Redesigning a minibinder for a bacterial PDZ domain, step by step

The target is a PDZ domain-containing protein from Burkholderiales, and the binder is an 89-residue minibinder.

Target sequence: MKVRDQIVATGRAQHARLGVGVQDLTQPLAESFGLPRPDGALVSQVDPKSPAAAAGIKSGDVVLQVDGETITQAGALSSRIGLKQPGEKVTLKLWRDQHAHEVTVTLGNASGTGLKADAGSAAEPGEPARLGLALRPLSPAERGQTQIEHGMLVQGVEGAAARAGLAQGDVVLAINGKPVDSVDDLRTVLKTKPKSVALLVWRDGERLFVPVPLNAG

Starting binder: SRNARAVNRIPELYFRLVQREGVTREEMLEFLREAMRIARENNLPREVREFLERLFEDYRRGRISMDELQIRLNRFFIDYIMRNFLYRI

The two are predicted to dock like this:
Amino acid sequence: MKVRDQIVATGRAQHARLGVGVQDLTQPLAESFGLPRPDGALVSQVDPKSPAAAAGIKSGDVVLQVDGETITQAGALSSRIGLKQPGEKVTLKLWRDQHAHEVTVTLGNASGTGLKADAGSAAEPGEPARLGLALRPLSPAERGQTQIEHGMLVQGVEGAAARAGLAQGDVVLAINGKPVDSVDDLRTVLKTKPKSVALLVWRDGERLFVPVPLNAG
Amino acid sequence: SRNARAVNRIPELYFRLVQREGVTREEMLEFLREAMRIARENNLPREVREFLERLFEDYRRGRISMDELQIRLNRFFIDYIMRNFLYRI
């Protein structure tokens, strides 16, 4: 279906929607996800009830190809999806959990989405070793206000996390693409003594993966 | 875009530096000079160029520690990237 035909029928051009937030992949982030090069579009957010959610796309996925064509930057993904029509299918090659796989997504109309807050379980506050974070679970009121179901609120920062630019009031949602529901989720990754980690951080309504260097002893 | 790639080079250079043990004051100053060069050569916005220049002068003159430099640098670039280079599609 052509853009011109859609304009005549509705009086407006319709643009395809995938329903994700994406960022560029830098070399430190690529290392944290097991990629050799910082090429691709890193998915930092998946809108609920979106075409991406329906296709099983998750935060921490890296989009490597669109319809068999390699992309190297998040802007390239944005441009390629912007040329598509609602209802059109797109095949994405994704990197997840050290493996490539493909998904086919039926694109939707560009429109806003509603978010619902779900009740979550409480987790204990804690301080994961070597990160320099003092963390607690979000309160029910905070979950309602932010629409974040899971994650740990940053109560204080020092050391590596402070140097990496994390701040009190941030919410840590994931580490290396793996959801964070407790401090133990962070400790599990840190046990491997990585040179750095990628934290998915919520700040003022936006989600971004932030590389956190962990100096080798 | 061209600006996105150039902006990302600065945090990437920073990250390469701090993965090494024992980063010296002179190595950090050299990084800041390179960051300012990247910003000027790529015509990055005045906000970015002025921030880097201020950060360089404060560190060179001993007004801030190496830790405070790192905190300020990374908070600036996280906020800048979130506002300008996070794509909703």

Every structure and every binding effect described here is computed; none has been measured in a lab.

The first step combines Q70V, F85V and I89Y. For this variant, binding to the target probably deteriorates, and by a large margin. Ile89 ends the binder's C-terminal tail, where its backbone pairs with the target's Gly19 and Val20 and its side chain packs on Val20, Leu77 and Ser78. Tyr89 keeps the backbone pairing but loses the packing on Val20 and Leu77, perhaps because the ring is too bulky here. Val70, on helix 4, also loses most of Gln70's packing on the target's Arg163. The mutations came together, so the blame can't be divided. The starting design remains the parent.

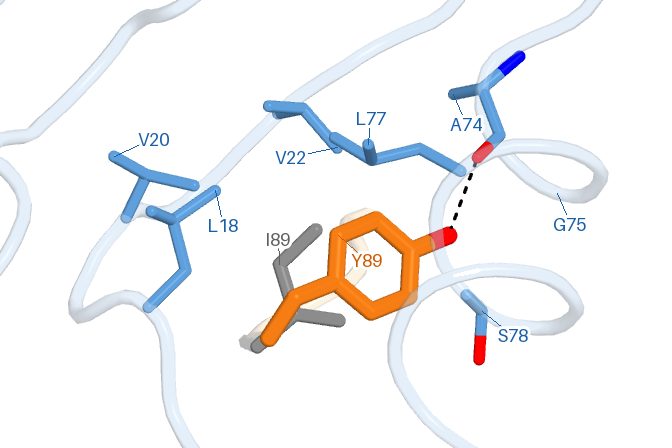
Close-up of I89Y: old side chain gray, new one orange, and the target's Leu18, Val20, Val22, Ala74, Gly75, Leu77 and Ser78 blue. Here and below, any dashes link polar atoms that lie close in one sampled model; the description keeps to bonds found in a majority of the models.

Next come R75L, L86F and R88Y. Together they likely disfavor complex formation strongly. In the parent, helix 4's Arg75 hydrogen-bonds to the backbone of the target's Leu166, and Arg88, in the tail, forms a salt bridge with Glu206 and a hydrogen bond to Gln45. Leu75 cannot make that hydrogen bond. Tyr88 still hydrogen-bonds to Glu206, but it carries no positive charge to pair with the acid. Phe86 actually gains packing, on Gly21, Val22 and Leu208, so more contact there does not rescue the trio. The parent is unchanged.

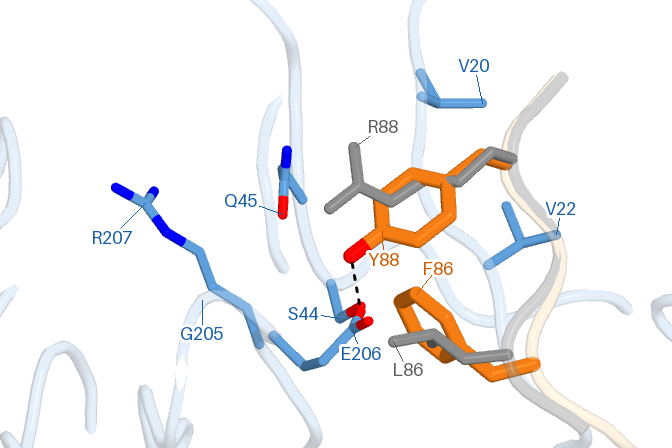
Close-up of L86F and R88Y beside the target's Val20, Val22, Ser44, Gln45, Gly205, Glu206 and Arg207.

The third step pairs I78F with Y87H. Predicted affinity: a large loss. In the parent, Ile78 on helix 4 packs on the target's Gly165 and Val210, while Tyr87 in the tail packs on Ala74 and Gly75 and shares backbone hydrogen bonds with Val22. The model cannot place this variant reliably, so its new contacts can't be read. Histidine is smaller and more polar than tyrosine, which may suit Ala74 and Gly75 less well, but I78F could matter as much. The parent stays.

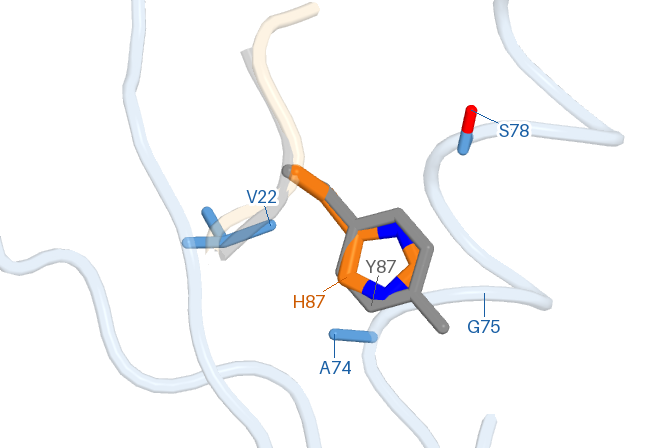
Close-up of Y87H near the target's Val22, Ala74, Gly75 and Ser78.

R88E is a single mutation in the tail. For this variant, binding to the target probably deteriorates sharply. Arg88's salt bridge with the target's Glu206 and its hydrogen bond to Gln45 both vanish, and Glu88 sits close to Glu206 instead. Two negative charges facing each other likely explain the drop, even though the neighboring Tyr87 and Ile89 pick up packing on Val22. The design is not carried forward.

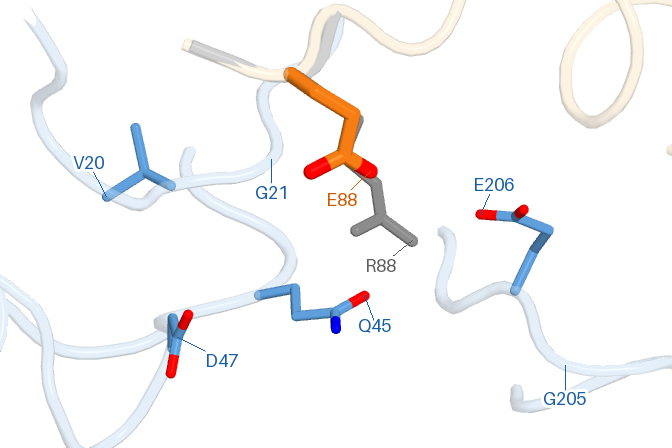
Close-up of R88E with the target's Val20, Gly21, Gln45, Asp47, Gly205 and Glu206.

R88P tests the same position with an uncharged residue. It likely disfavors complex formation, again by a wide margin. Pro88 has only faint contact with the target's Val20 and Gly21 and can replace neither the salt bridge with Glu206 nor the hydrogen bond to Gln45. Losing arginine's charge is therefore a likely reason, even without the repulsion glutamate brings. The starting design is still the parent.

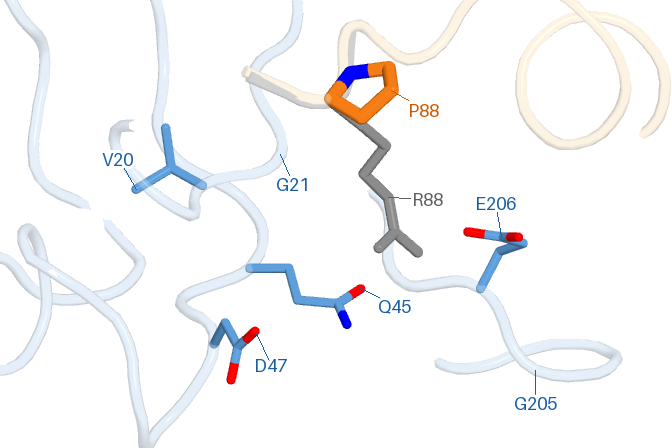
Close-up of R88P with the target's Val20, Gly21, Gln45, Asp47, Gly205 and Glu206.

F15V and I71E come as a pair. Predicted affinity: a large loss. Phe15, on helix 1, lies against a largely nonpolar patch of the target: Pro28, Ser196, Pro211 and Pro213. Ile71, on helix 4, packs on Ala162. The variant's pose is too uncertain to show what replaces these contacts. Valine offers less surface than phenylalanine, and glutamate puts a charge beside an alanine; either could hurt, and the pair doesn't separate them. The parent holds.

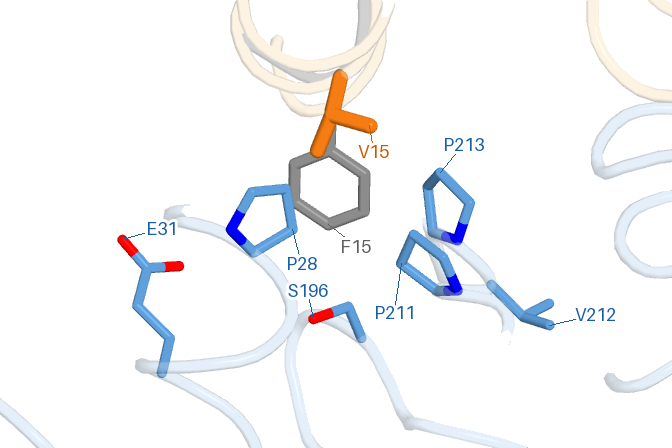
Close-up of F15V, the variant laid onto the earlier design's pose, with the target's Pro28, Glu31, Ser196, Pro211, Val212 and Pro213.

I89K returns to the last residue, this time alone. For this variant, binding to the target probably deteriorates greatly. The parent's isoleucine rests on the target's Val20, Leu77 and Ser78. Lysine's charged end is a poor match for such a mostly nonpolar site, which is the likely reason, though the model gives no dependable placement for the new side chain. The mutation is dropped.

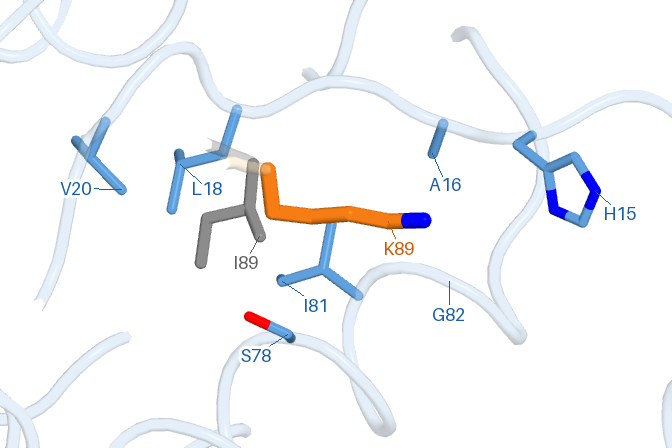
Close-up of I89K with the target's His15, Ala16, Leu18, Val20, Ser78, Ile81 and Gly82.

The next step joins R16N, D67Q and Q70T. The trio likely disfavors complex formation, and heavily. In the parent, Arg16 on helix 1 forms a salt bridge with the target's Glu31 and packs on Gln27, while helix 4's Asp67 forms another with Arg163, on which Gln70 packs. Asn16 and Gln67 are uncharged, so neither salt bridge can survive, a plausible cause. The variant's own pose is unreliable, and the mutations' shares are unknown. The parent stays.

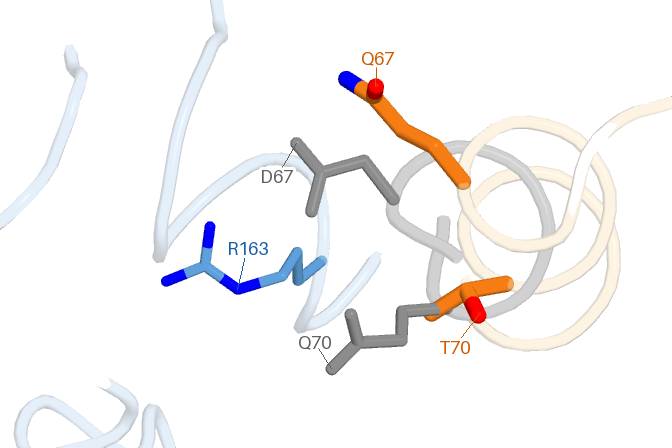
Close-up of Q70T and D67Q around the target's Arg163.

E12L, E21D and Q70E follow. Predicted affinity: a large loss. Glu12, on helix 1, hydrogen-bonds to the backbone of the target's Gln27; Leu12 cannot, and packs on Thr26 instead. Asp21, with a shorter side chain, loses Glu21's packing on Gly217. Glu70 still packs on Arg163, an oppositely charged neighbor, so nothing visible there accounts for the result. The cause stays open among the three, and the starting design remains the parent.

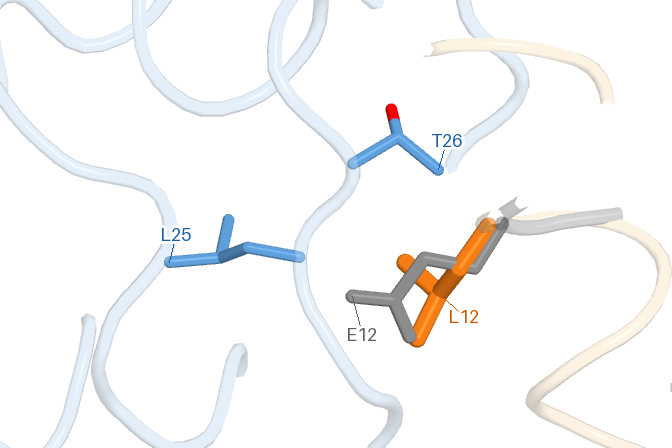
Close-up of E12L, the old binder laid onto the new pose, with the target's Leu25 and Thr26.

Q19M and I81T are made together. For this variant, binding to the target probably improves. Gln19, on helix 1, has only slight contact with the target, whereas Met19 packs on Lys195, Ser196 and Pro213. A nonpolar side chain suits the proline better, a likely contribution. On helix 4, Thr81 keeps Ile81's packing on Leu208. The gain belongs to the pair, which is carried forward as the new parent.

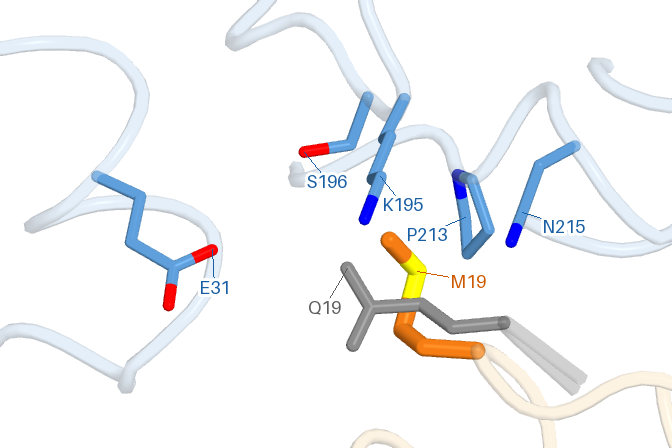
Close-up of Q19M with the target's Glu31, Lys195, Ser196, Pro213 and Asn215.

N3L sits near the start of helix 1. It likely favors complex formation. Yet neither Asn3 nor Leu3 holds a steady contact with the target, and the only listed change elsewhere is that Thr81 loses its packing on Leu208. The contacts don't explain the gain. N3L joins the parent.

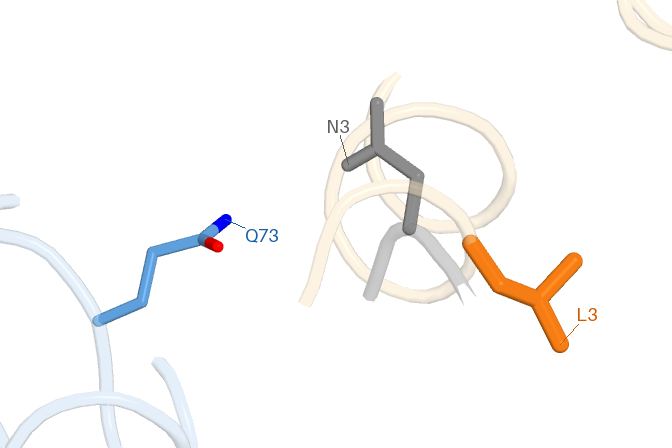
Close-up of N3L near the target's Gln73.

E30R, N43R and L86I come next. Predicted affinity: about level with the parent. Positions 30 and 43 don't steadily touch the target before or after. In the tail, Leu86 packs on Glu206, while Ile86 makes only light contact with Val22, Gln23, Glu206, Arg207 and Leu208. Isoleucine is about the same size and equally nonpolar, which may be why little changes. The parent is kept.

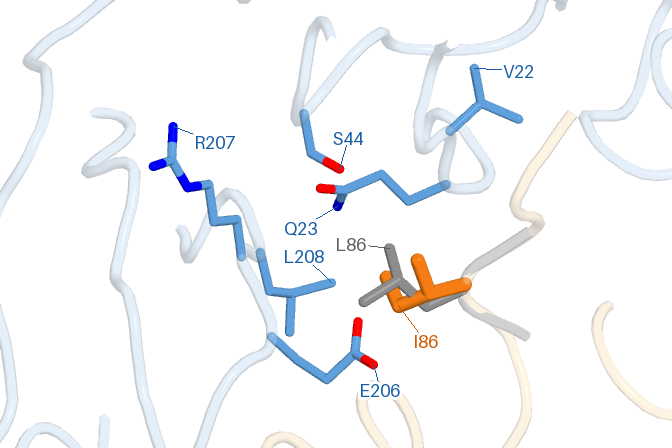
Close-up of L86I with the target's Val22, Gln23, Ser44, Glu206, Arg207 and Leu208.

L86I now appears with R88P. For this variant, binding to the target probably deteriorates. Ile86 packs on the target's Leu208, but Pro88 again gives up the salt bridge with Glu206. R88P was costly alone and L86I sat in a neutral set, so the lost charge pairing is the likelier culprit. The parent doesn't change.

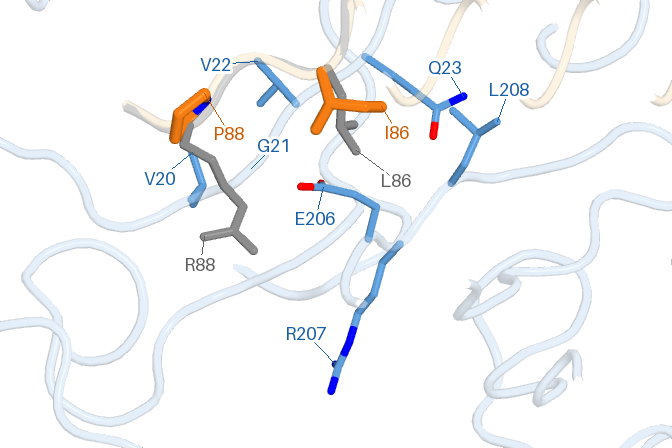
Close-up of L86I and R88P with the target's Val20, Gly21, Val22, Gln23, Glu206, Arg207 and Leu208.

P11Q, L86I and I89P form the next set. They likely favor complex formation. Pro89 keeps the backbone pairing with the target's Gly19 and Val20 and the packing on Val20, Leu77 and Ser78, and adds packing on Val22 and Ile81. A compact, nonpolar residue fits this site, a plausible reason. Position 11 has no steady contact either way, and Ile86 touches the target only lightly. The set becomes the new parent, its credit shared.

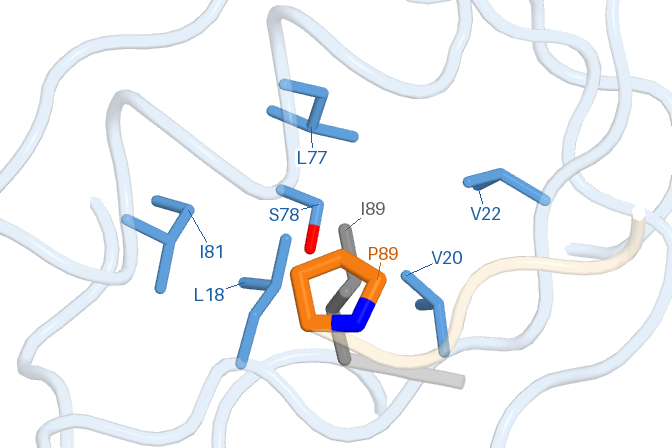
Close-up of I89P with the target's Leu18, Val20, Val22, Leu77, Ser78 and Ile81.

E12Y is a single mutation on helix 1. Predicted affinity: about level with the parent. Glu12 by now only packs on the target's Gln27, and Tyr12 does the same, which fits the flat result. The parent stays as it was.

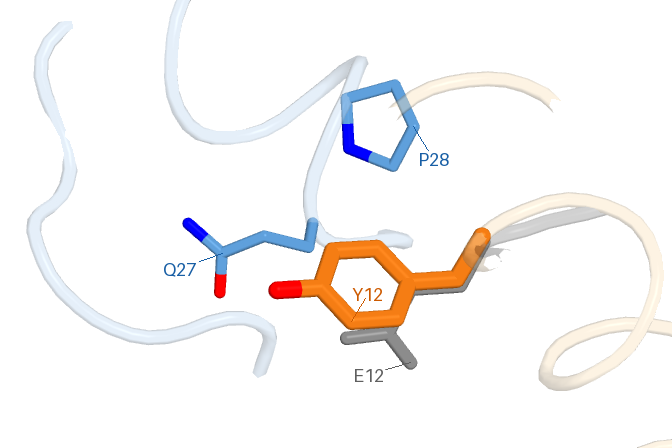
Close-up of E12Y with the target's Gln27 and Pro28.

The best design overall is therefore the starting binder plus Q19M, I81T, N3L, P11Q, L86I and I89P, and it is predicted to bind far better than the start.

Final binder: SRLARAVNRIQELYFRLVMREGVTREEMLEFLREAMRIARENNLPREVREFLERLFEDYRRGRISMDELQIRLNRFFIDYTMRNFIYRP

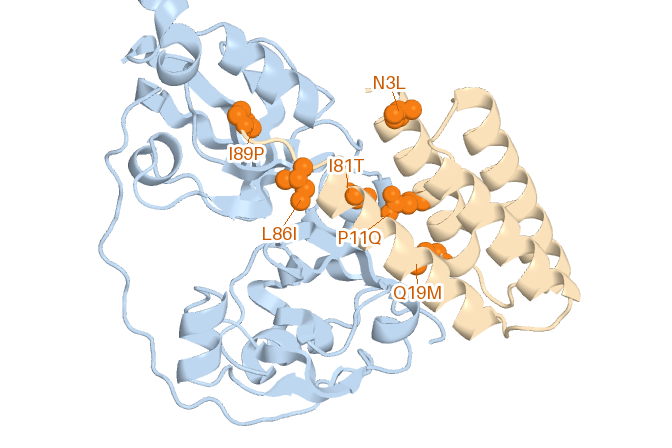
The whole final complex, target pale blue and binder pale orange, with the side chains that differ from the start as orange spheres.

What do the predictions favor against this target? First, a C-terminal tail that pairs with the target's backbone at Gly19, Val20 and Val22. Its last residue should be compact and nonpolar: isoleucine works and proline sits in an improved set, while lysine is costly and tyrosine suspect. Position 88 wants arginine, facing Glu206; glutamate and proline both hurt, and tyrosine fell within a losing set. Tyr87 is worth keeping against Ala74 and Gly75, though histidine was never tested alone. Position 86 seems to accept leucine or isoleucine.

On helix 1, Phe15 covers the proline-rich patch, and a nonpolar residue at 19 appears to extend it. Position 12 tolerates tyrosine; leucine there appeared only in a losing set. On helix 4, the predictions favor keeping the nonpolar Ile71 and Ile78, Arg75 for the backbone of Leu166, and Asp67 and Gln70 beside Arg163, though changes at these positions were tried only in combination. Above all, avoid placing negative charge by Glu206 or a charged side chain in the tail's final, nonpolar site. And N3L is a reminder that a predicted gain can come without a contact to explain it.